A binder for this site on the acylphosphatase of Microbacterium hominis faces a mixed chemical problem. Three helical aspartates lie among small alanines and valines, next to strands that carry methionine, valine, glutamate and glutamine. The binder must cover nonpolar surface without burying charged groups that lack a partner.

Target sequence: MMRVHLVARGGVQGVGYRFTMEAVAARVGATGWVRNRPDGSVEAEVEGSDAAVADVVDWARRGPRGGWVDDVQVEQIAPEGSGVFEIRRDG

The starting binder is a nanobody of 123 residues: QVQLQESGGGLVQAGGSLRLSCAASERIDKNYTVGWFRQAPGREREFLAQILLRLDLIYYAESVKDRTTISRDNAKNTVYLEMNNLNADDTGIYFCAAKDLRYYSDEENFRYWGQGTQVTVSS

The predicted pose of the binder on its target:
């Protein structure tokens, strides 16, 4: 299992970014969470196979059609063994 | 099916450095995670470092991260491992290995392995 922490910046809030990431994660079998941050960025943790994590991160760099993505910072972190992908409250 | 070939091993003085190469038989920049492992005599194989090449995402084992660097040269389909400040405990056979990212699997095993290259640290 691989787990990453990511922060996406750009026009990423209010455009369906979190909802679409949840759908992508479910499709590839990734778990974790996603939330809006007060600074306008979107923060997530994504856990799964190397392939699943890579696919979610690739999507995260493109984002949904209604927004734009300037940058996605990605760092590998220790797996937690999460069982679902959830949208968390803003933080 | 990717084939991997390690090189760069040999005898090194304590306090010295190693630089190992892992040459791949095909392009590795999109479809593989490449890792480095080592095995000392009588011990289990130990993970050292890996790179998920598609994302350029690097991870080091805590025991070696302060003195270890993994890197790559896509034009040569090669991944490198550098390790500094060697000591006797670093003696062993060093392997590179790869996972194929085209498979969604809970089993995070590296499926493709090189033959290994011996590193011997003397003092």
């Amino acid at each position: 299992m691989m787990r990453v922490h990511l922060v996406a910046r750009g026009g990423v809030q209010g455009v369906g970014y979190r909802f679409t990431m949840e759908a992508v994660a479910a499709r590839v079998g990734a778990t974790g969470w996603v939330r809006n941050r007060p600074d306008g960025s979107v923060e997530a943790e994504v856990e799964g196979s190397d392939a699943a994590v890579a696919d979610v991160v690739d999507w995260a760099r493109r984002g949904p059609r209604g927004g734009w993505v300037d940058d996605v910072q990605v760092e590998q972190i220790a797996p937690e063994g999460s069982g679902v992908f959830e949208i968390r409250r803003d933080g | 099916q990717v084939q991997l070939q390690e090189s760069g091993g040999g005898l090194v003085q304590a306090g010295g450095s190693l630089r190992l190469s892992c040459a791949a038989s095909e392009r590795i920049d999109k479809n593989y995670t490449v890792g480095w492992f080592r095995q000392a005599p009588g011990r289990e194989r130990e993970f050292l470092a890996q790179i998920l090449l598609r994302l350029d995402l690097i991870y080091y084992a805590e025991s070696v991260k302060d003195r270890t660097t993994i890197s790559r040269d896509n034009a040569k389909n090669t991944v490198y491992l550098e390790m500094n400040n060697l000591n006797a405990d670093d003696t062993g056979i060093y392997f590179c290995a790869a996972k194929d990212l085209r498979y969604y699997s809970d089993e995070e095993n590296f499926r493709y392995w090189g033959q290994g290259t011996q590193v011997t640290v003397s003092s």

All structures here are modelled, and every effect on binding is a computed judgement of the predicted interface, not a measurement. Numbering runs sequentially along each chain, without an antibody scheme, and residues belong to the binder unless marked as the target's. Each candidate is made from the baseline, the best design so far, and compared with it.

## Candidate 1

The replacements are Gln50 to Tyr in CDR2 and Tyr104 to Trp in CDR3. Gln50 only grazes target Met2 and Gln76, while Tyr104 lies against target Val28, Ala51, Ala52 and Asp55, hydrogen bonding to the last. The predicted grip on the target loosens greatly. No reliable pose emerges. Either larger ring may crowd the interface, but their effects cannot be separated.

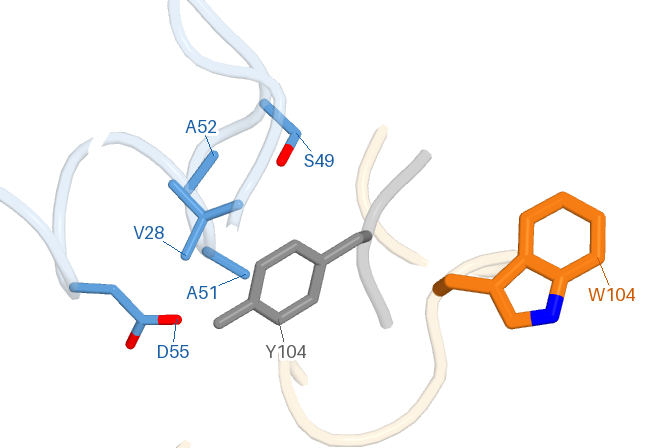
Tyr104 to Trp near target Val28, Ala51, Ala52 and Asp55, with the old side chain gray, the new one orange and target residues blue. Throughout, dashed lines are the polar contacts of just the one model drawn; only those that persist from model to model count as bonds in the text.

## Candidate 2

Tyr104 to Phe removes the hydroxyl from the residue bonded to target Asp55. It comes with Glu108 to Val in CDR3, where the glutamate hydrogen bonds to the backbone of target Met1 but sits near the like charge of target Asp50. The variant shows reduced predicted binding. Neither new residue holds a steady contact, and Arg54 loses its hydrogen bond to the backbone of target Ala54. Making both positions nonpolar may be the cost.

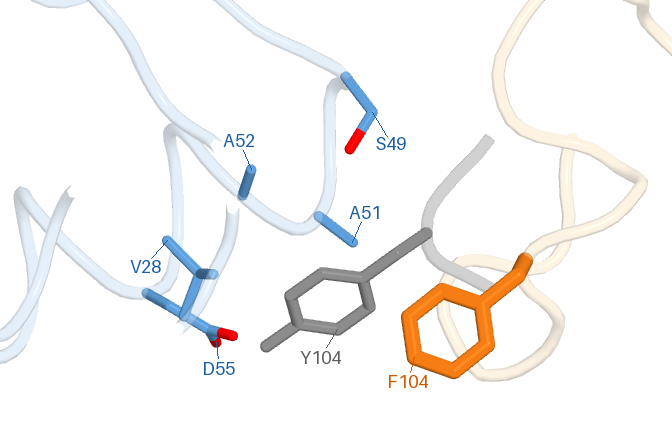
Tyr104 to Phe near target Val28, Ala51, Ala52 and Asp55.

## Candidate 3

Leu52 to Met alters a CDR2 residue resting on target Met2 and Asp50. With this replacement, binding should persist about unchanged. Methionine, similarly nonpolar and similar in size, touches the same two residues. Small shifts elsewhere, including loss of the Thr33 hydrogen bond to target Asp50, have little net effect, and Leu52 stays.

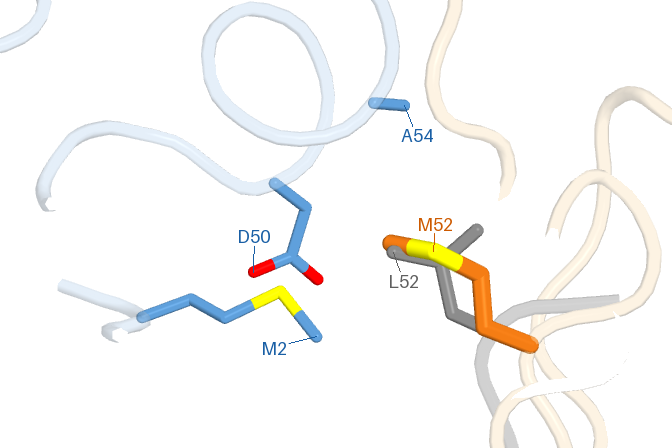
Leu52 to Met beside target Met2, Asp50 and Ala54.

## Candidate 4

Lys99 to Asn in CDR3 accompanies Tyr104 to Asp. The lysine forms a salt bridge with target Asp50, and the tyrosine covers the patch around target Ala51 and Asp55. Computationally, this binder compares very unfavorably with the baseline. It cannot be placed with confidence. Removing a positive charge and adding a negative one probably both work against so acidic a surface.

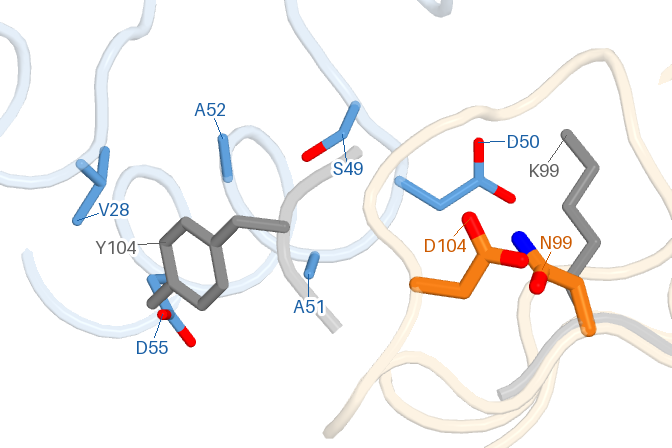
Lys99 to Asn and Tyr104 to Asp, overlaid on the earlier pose near target Asp50, Ala51 and Asp55.

## Candidate 5

Leu52 to Met, at the contact with target Met2 and Asp50, is now paired with Tyr59 to His in CDR2, where the ring rests on target Gln76. The computed verdict is a gain, and both replacements enter the baseline.

Both new residues keep their predecessors' partners. Gln50 gains a hydrogen bond to target Gln76, the Leu55 backbone gains one to target Arg61, and Leu101 reaches target Ala51. Thr33 and Arg54 each lose a hydrogen bond, and Leu57 leaves target Gln76. Since Met52 alone is neutral, His59 probably makes the difference, alone or together with it; the smaller ring may let Gln50 approach its partner.

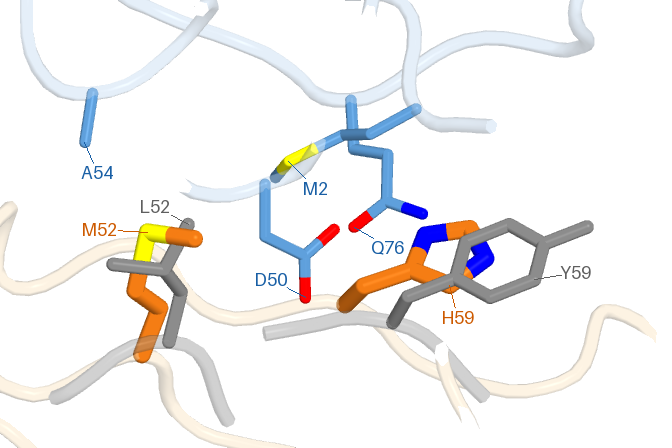
Leu52 to Met and Tyr59 to His with target Met2, Asp50, Ala54 and Gln76.

## Candidate 6

Leu55 to Ala and Leu57 to Ile both fall in CDR2. Leu55 covers target Ala54 and Val57, and Leu57 covers target Met2, Val74 and Glu75. Swapping these in is predicted to leave a much weaker binder. Ala55 keeps the backbone bond to target Arg61 but no longer reaches target Val57. Ile57 shifts toward that valine and target Val4, leaving target Glu75, and two CDR3 contacts lapse. Lost nonpolar bulk at position 55 is a plausible cause, though it is not isolated.

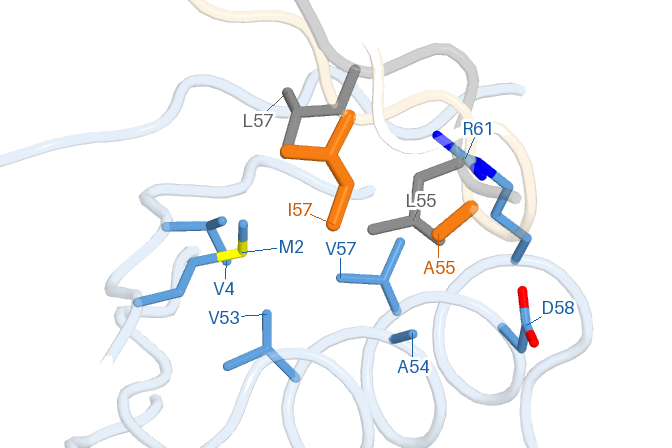
Leu55 to Ala and Leu57 to Ile near target Met2, Val4, Ala54, Val57 and Arg61.

## Candidate 7

Met52 to Arg changes the residue on target Met2 and Asp50, and Leu55 to Met changes the one on target Ala54 and Val57. The modelled grip loosens sharply, with no dependable pose. Arginine might seem a natural partner for the aspartate, but its long, charged side chain may not fit this partly nonpolar spot. Met55 could also contribute.

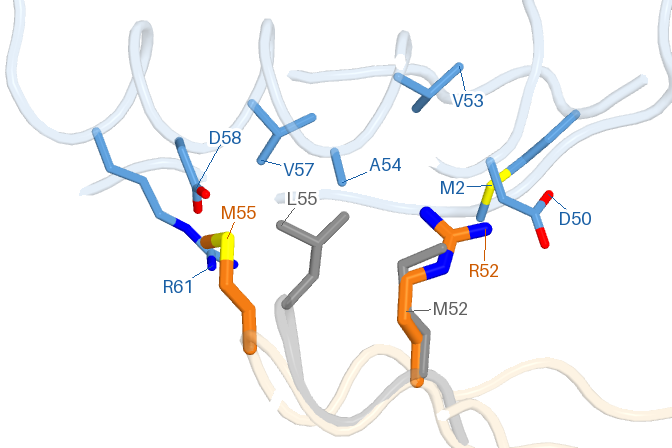
Met52 to Arg and Leu55 to Met, overlaid on the earlier pose near target Met2, Asp50, Ala54 and Val57.

## Candidate 8

Gln50 to Asn shortens the residue hydrogen bonded to target Gln76, while Leu101 to Phe enlarges a CDR3 residue touching target Ala51. The variant shows greatly reduced predicted binding. Asn50 has no stable partner. Phe101 spreads over target Asp50, Ala51 and Ala54, but the binder shifts, losing its hydrogen bonds to target Arg61 and Met1. The ring may make its own contacts at the expense of the overall fit.

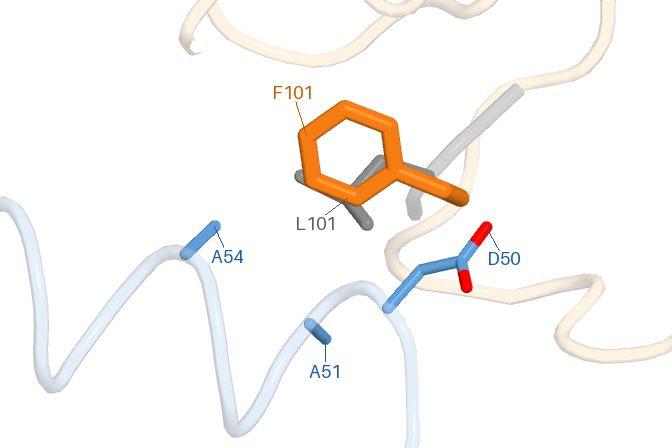
Leu101 to Phe beside target Asp50, Ala51 and Ala54.

## Candidate 9

Met52 to Asp is combined with Ser105 to Glu in CDR3. The methionine lies on target Met2 and Asp50, whereas the serine makes no lasting contact. With these replacements, binding should weaken severely. No credible pose is found. Both add negative charge, and Asp52 would directly face target Asp50, making repulsion a likely explanation.

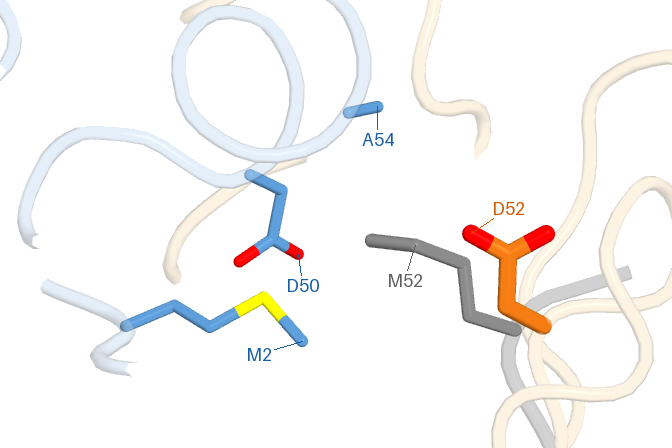
Met52 to Asp, overlaid on the earlier pose near target Met2, Asp50 and Ala54.

## Candidate 10

Thr33 to Lys in CDR1 accompanies Leu101 to Ile. In this baseline the threonine has no steady partner, and the leucine touches target Ala51. Computationally, the binder compares favorably with the baseline, and both replacements are carried forward.

Lys33 lies against target Asp50 and forms a salt bridge with it, and Ile101 also settles on that aspartate. Tyr104 gains contact with target Val28 and Ala51 and a hydrogen bond to target Asp55. The added charge pairing is an attractive explanation, but the isoleucine may share the credit.

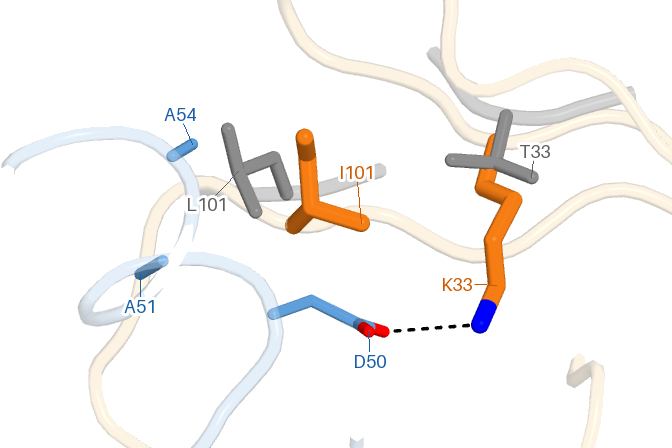
Thr33 to Lys and Leu101 to Ile with target Asp50, Ala51 and Ala54.

## Candidate 11

The replacements are Leu57 to Arg and, in CDR3, Tyr103 to Val. The leucine sits on target Met2, Val74 and Glu75, and the tyrosine merely brushes target Ala51. The computed verdict is a large loss, with no trustworthy pose. Despite the nearby glutamate, arginine probably suits this largely nonpolar strand surface poorly. Val103 might also disturb its loop.

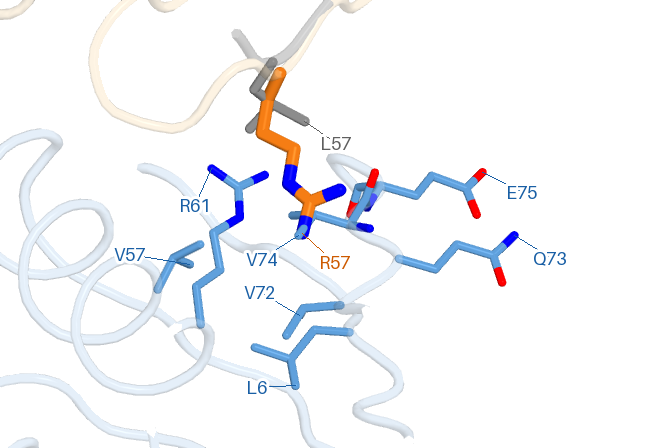
Leu57 to Arg, overlaid on the earlier pose near target Val57, Arg61, Val74 and Glu75.

## Candidate 12

Arg54 to Lys keeps the charge of a CDR2 residue that touches target Ala54 and forms salt bridges with target Asp55 and Asp58. Swapping in lysine is expected to leave a weaker binder. Lys54 bridges only to target Asp55, merely resting against target Asp58, and leaves target Ala54. Arginine's broad guanidinium group can apparently span two carboxylates where a single amino group does not.

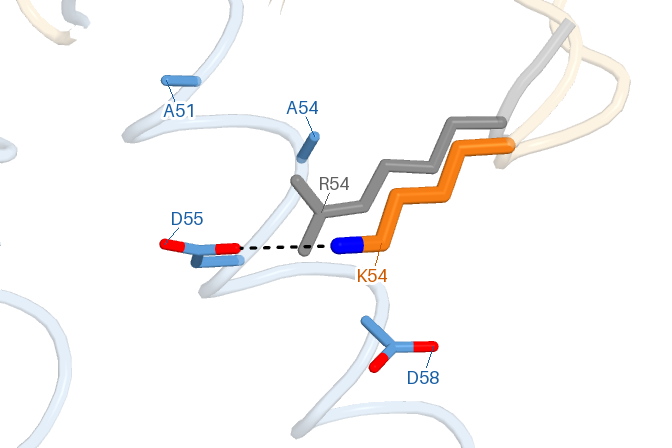
Arg54 to Lys with target Ala54, Asp55 and Asp58.

## Candidate 13

Leu55 to Ile moves the branch point of a residue that covers target Ala54 and Val57 and bonds through its backbone to target Arg61. The predicted grip tightens, and Ile55 joins the baseline. It keeps the same partners, while Arg54 loses some packing on target Asp55. These contacts do not explain the gain; isoleucine may simply fit more closely or steady the loop.

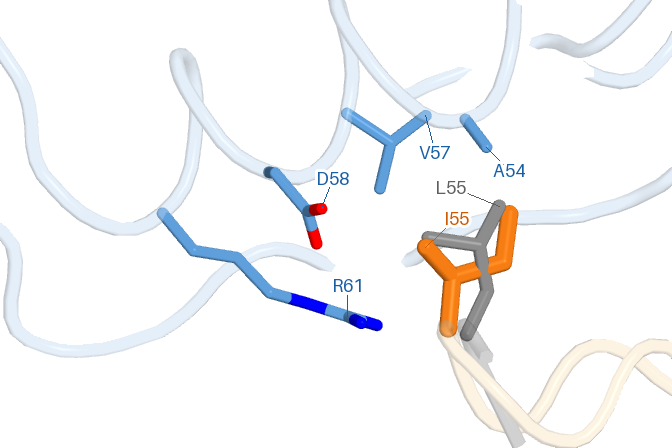
Leu55 to Ile with target Ala54, Val57, Asp58 and Arg61.

## Candidate 14

Tyr104 to Ser comes with Glu108 to Gln. The tyrosine covers target Val28, Ala51, Ala52 and Asp55, and the glutamate bonds to the backbone of target Met1. The variant shows essentially unchanged predicted binding and is not adopted. Ser104 has no persistent contact and Gln108 only skims target Met1, but Glu107 gains a hydrogen bond to the backbone of target Asp50, despite their like charges. CDR3 may compensate by rearranging, so the tyrosine's broad contact appears dispensable in this setting.

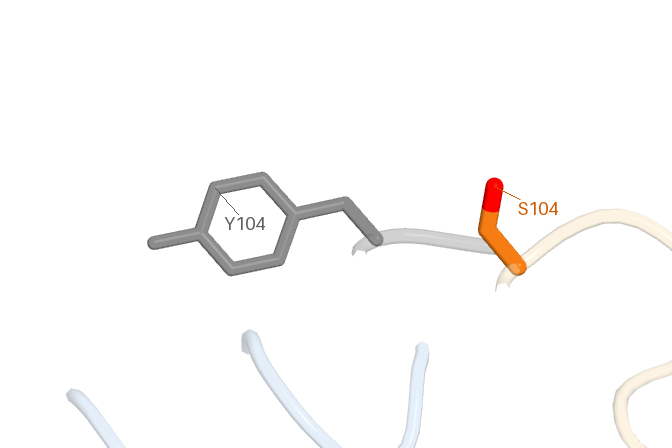
Tyr104 to Ser, with the old binder overlaid on the new pose and no target residue near enough to draw.

## Candidate 15

Met52 to Leu restores the original residue at target Met2 and Asp50, while Ser105 to Asn alters one that just brushes target Ser49. Binding should persist at about the same level, and the baseline stands. Leu52 touches only target Met2, Asn105 finds no steady partner, and Tyr104 loses its contact with target Val28 and its hydrogen bond. Leucine and methionine again look interchangeable.

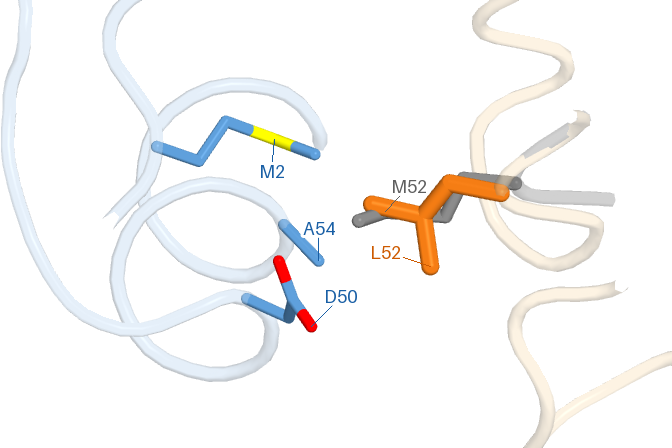
Met52 to Leu beside target Met2, Asp50 and Ala54.

## Candidate 16

Arg54 to Tyr is paired with His59 to Gln. The arginine bridges target Asp55 and Asp58, and the histidine rests on target Gln76. Computationally, this binder falls far below the baseline and has no reliable pose. Tyrosine can form neither salt bridge, a likely cause given that even lysine falls short here, although Gln59 may add to the loss.

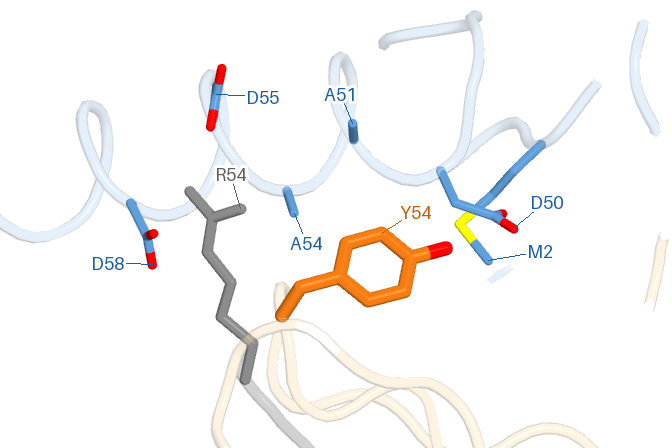
Arg54 to Tyr, overlaid on the earlier pose near target Ala54, Asp55 and Asp58.

## Candidate 17

Ile101 to Pro and Asp106 to Gln both lie in CDR3. The isoleucine sits on target Asp50, and the aspartate is only marginally in touch with target Met1. The computed verdict is a heavy loss. Neither new residue keeps a contact, and Tyr104 loses target Val28, Ala51 and its hydrogen bond. Proline's constrained backbone may reshape the loop, though the pairing leaves this uncertain.

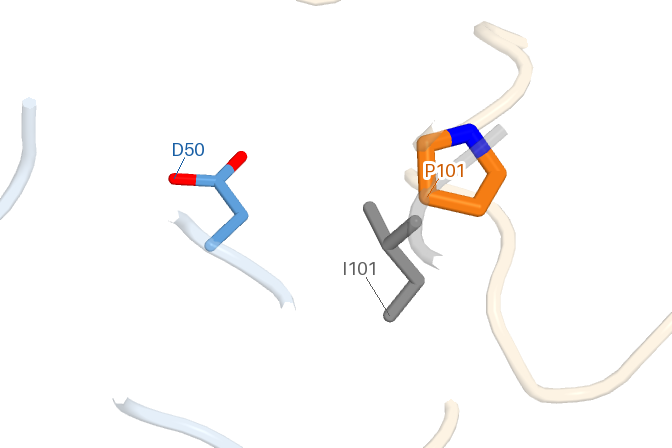
Ile101 to Pro beside target Asp50.

## Candidate 18

Lys33 to Arg alters a residue that both lies against target Asp50 and forms a salt bridge with it. Swapping in arginine is predicted to leave a weaker binder. The salt bridge survives, but the side chain now leans on target Met2 instead. The slimmer lysine may fit better around an aspartate that several binder residues share.

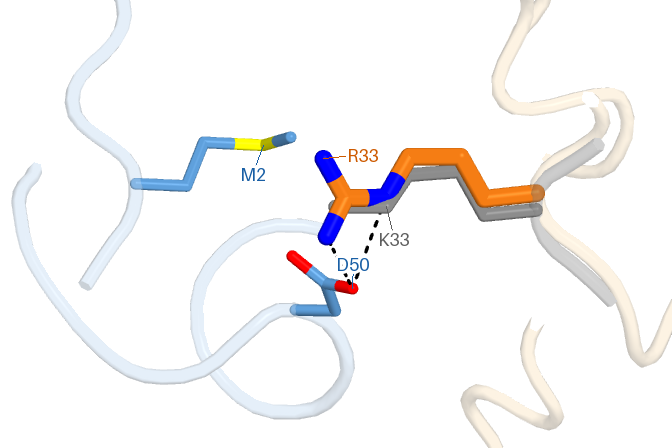
Lys33 to Arg with target Met2 and Asp50.

## Candidate 19

Lys33 to His and Met52 to Val change two residues touching target Asp50, the second of which also covers target Met2. The modelled grip loosens drastically, and no confident placement remains. Histidine is mostly uncharged at neutral pH and valine has a short reach, so the salt bridge and the nonpolar contact may both be lost.

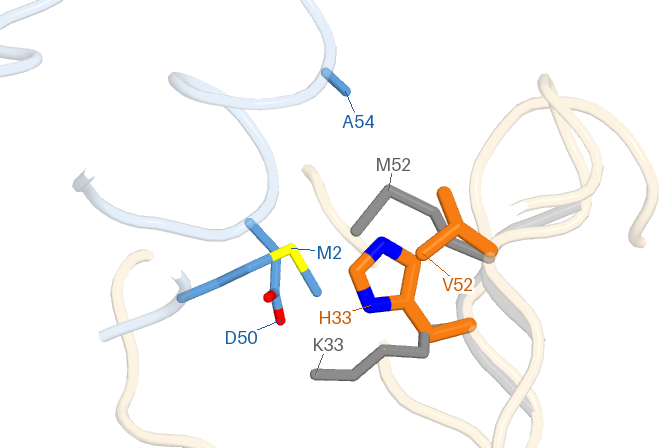
Lys33 to His and Met52 to Val, overlaid on the earlier pose near target Met2, Asp50 and Ala54.

## The resulting design

The best design is candidate 13, which carries Thr33 to Lys, Leu52 to Met, Leu55 to Ile, Tyr59 to His and Leu101 to Ile. It has a confidently modelled interface and is predicted to bind far better than the starting nanobody.

Final sequence: QVQLQESGGGLVQAGGSLRLSCAASERIDKNYKVGWFRQAPGREREFLAQIMLRIDLIHYAESVKDRTTISRDNAKNTVYLEMNNLNADDTGIYFCAAKDIRYYSDEENFRYWGQGTQVTVSS

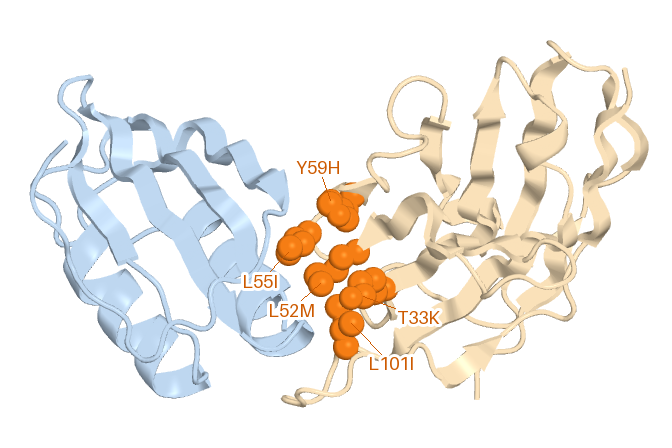
The final complex, with the target pale blue, the binder pale orange and side chains that differ from the start as orange spheres.

The predictions favor positive charges matched in shape to the target's aspartates. Lys33 and Lys99 pair with target Asp50, and Arg54 spans target Asp55 and Asp58. Exchanging lysine and arginine at either position 33 or 54 weakens predicted binding, so charge alone is insufficient.

Around these charges, the predictions favor medium-sized nonpolar side chains: methionine or leucine at 52 against target Met2, isoleucine at 55 over target Ala54 and Val57, leucine at 57 on the strands, and isoleucine at 101 beside target Asp50. Target Gln76 is well served by Gln50 and His59. Tyr104 and Glu108 add contacts, but serine and glutamine together do about as well.

The predictions argue against new acidic residues near the aspartates, charges at 52 or 57, a much smaller residue at 55, larger rings at 50, 101 or 104, and proline at 101. These cautions come from paired replacements and are less certain than the single-replacement results at 33, 54 and 55.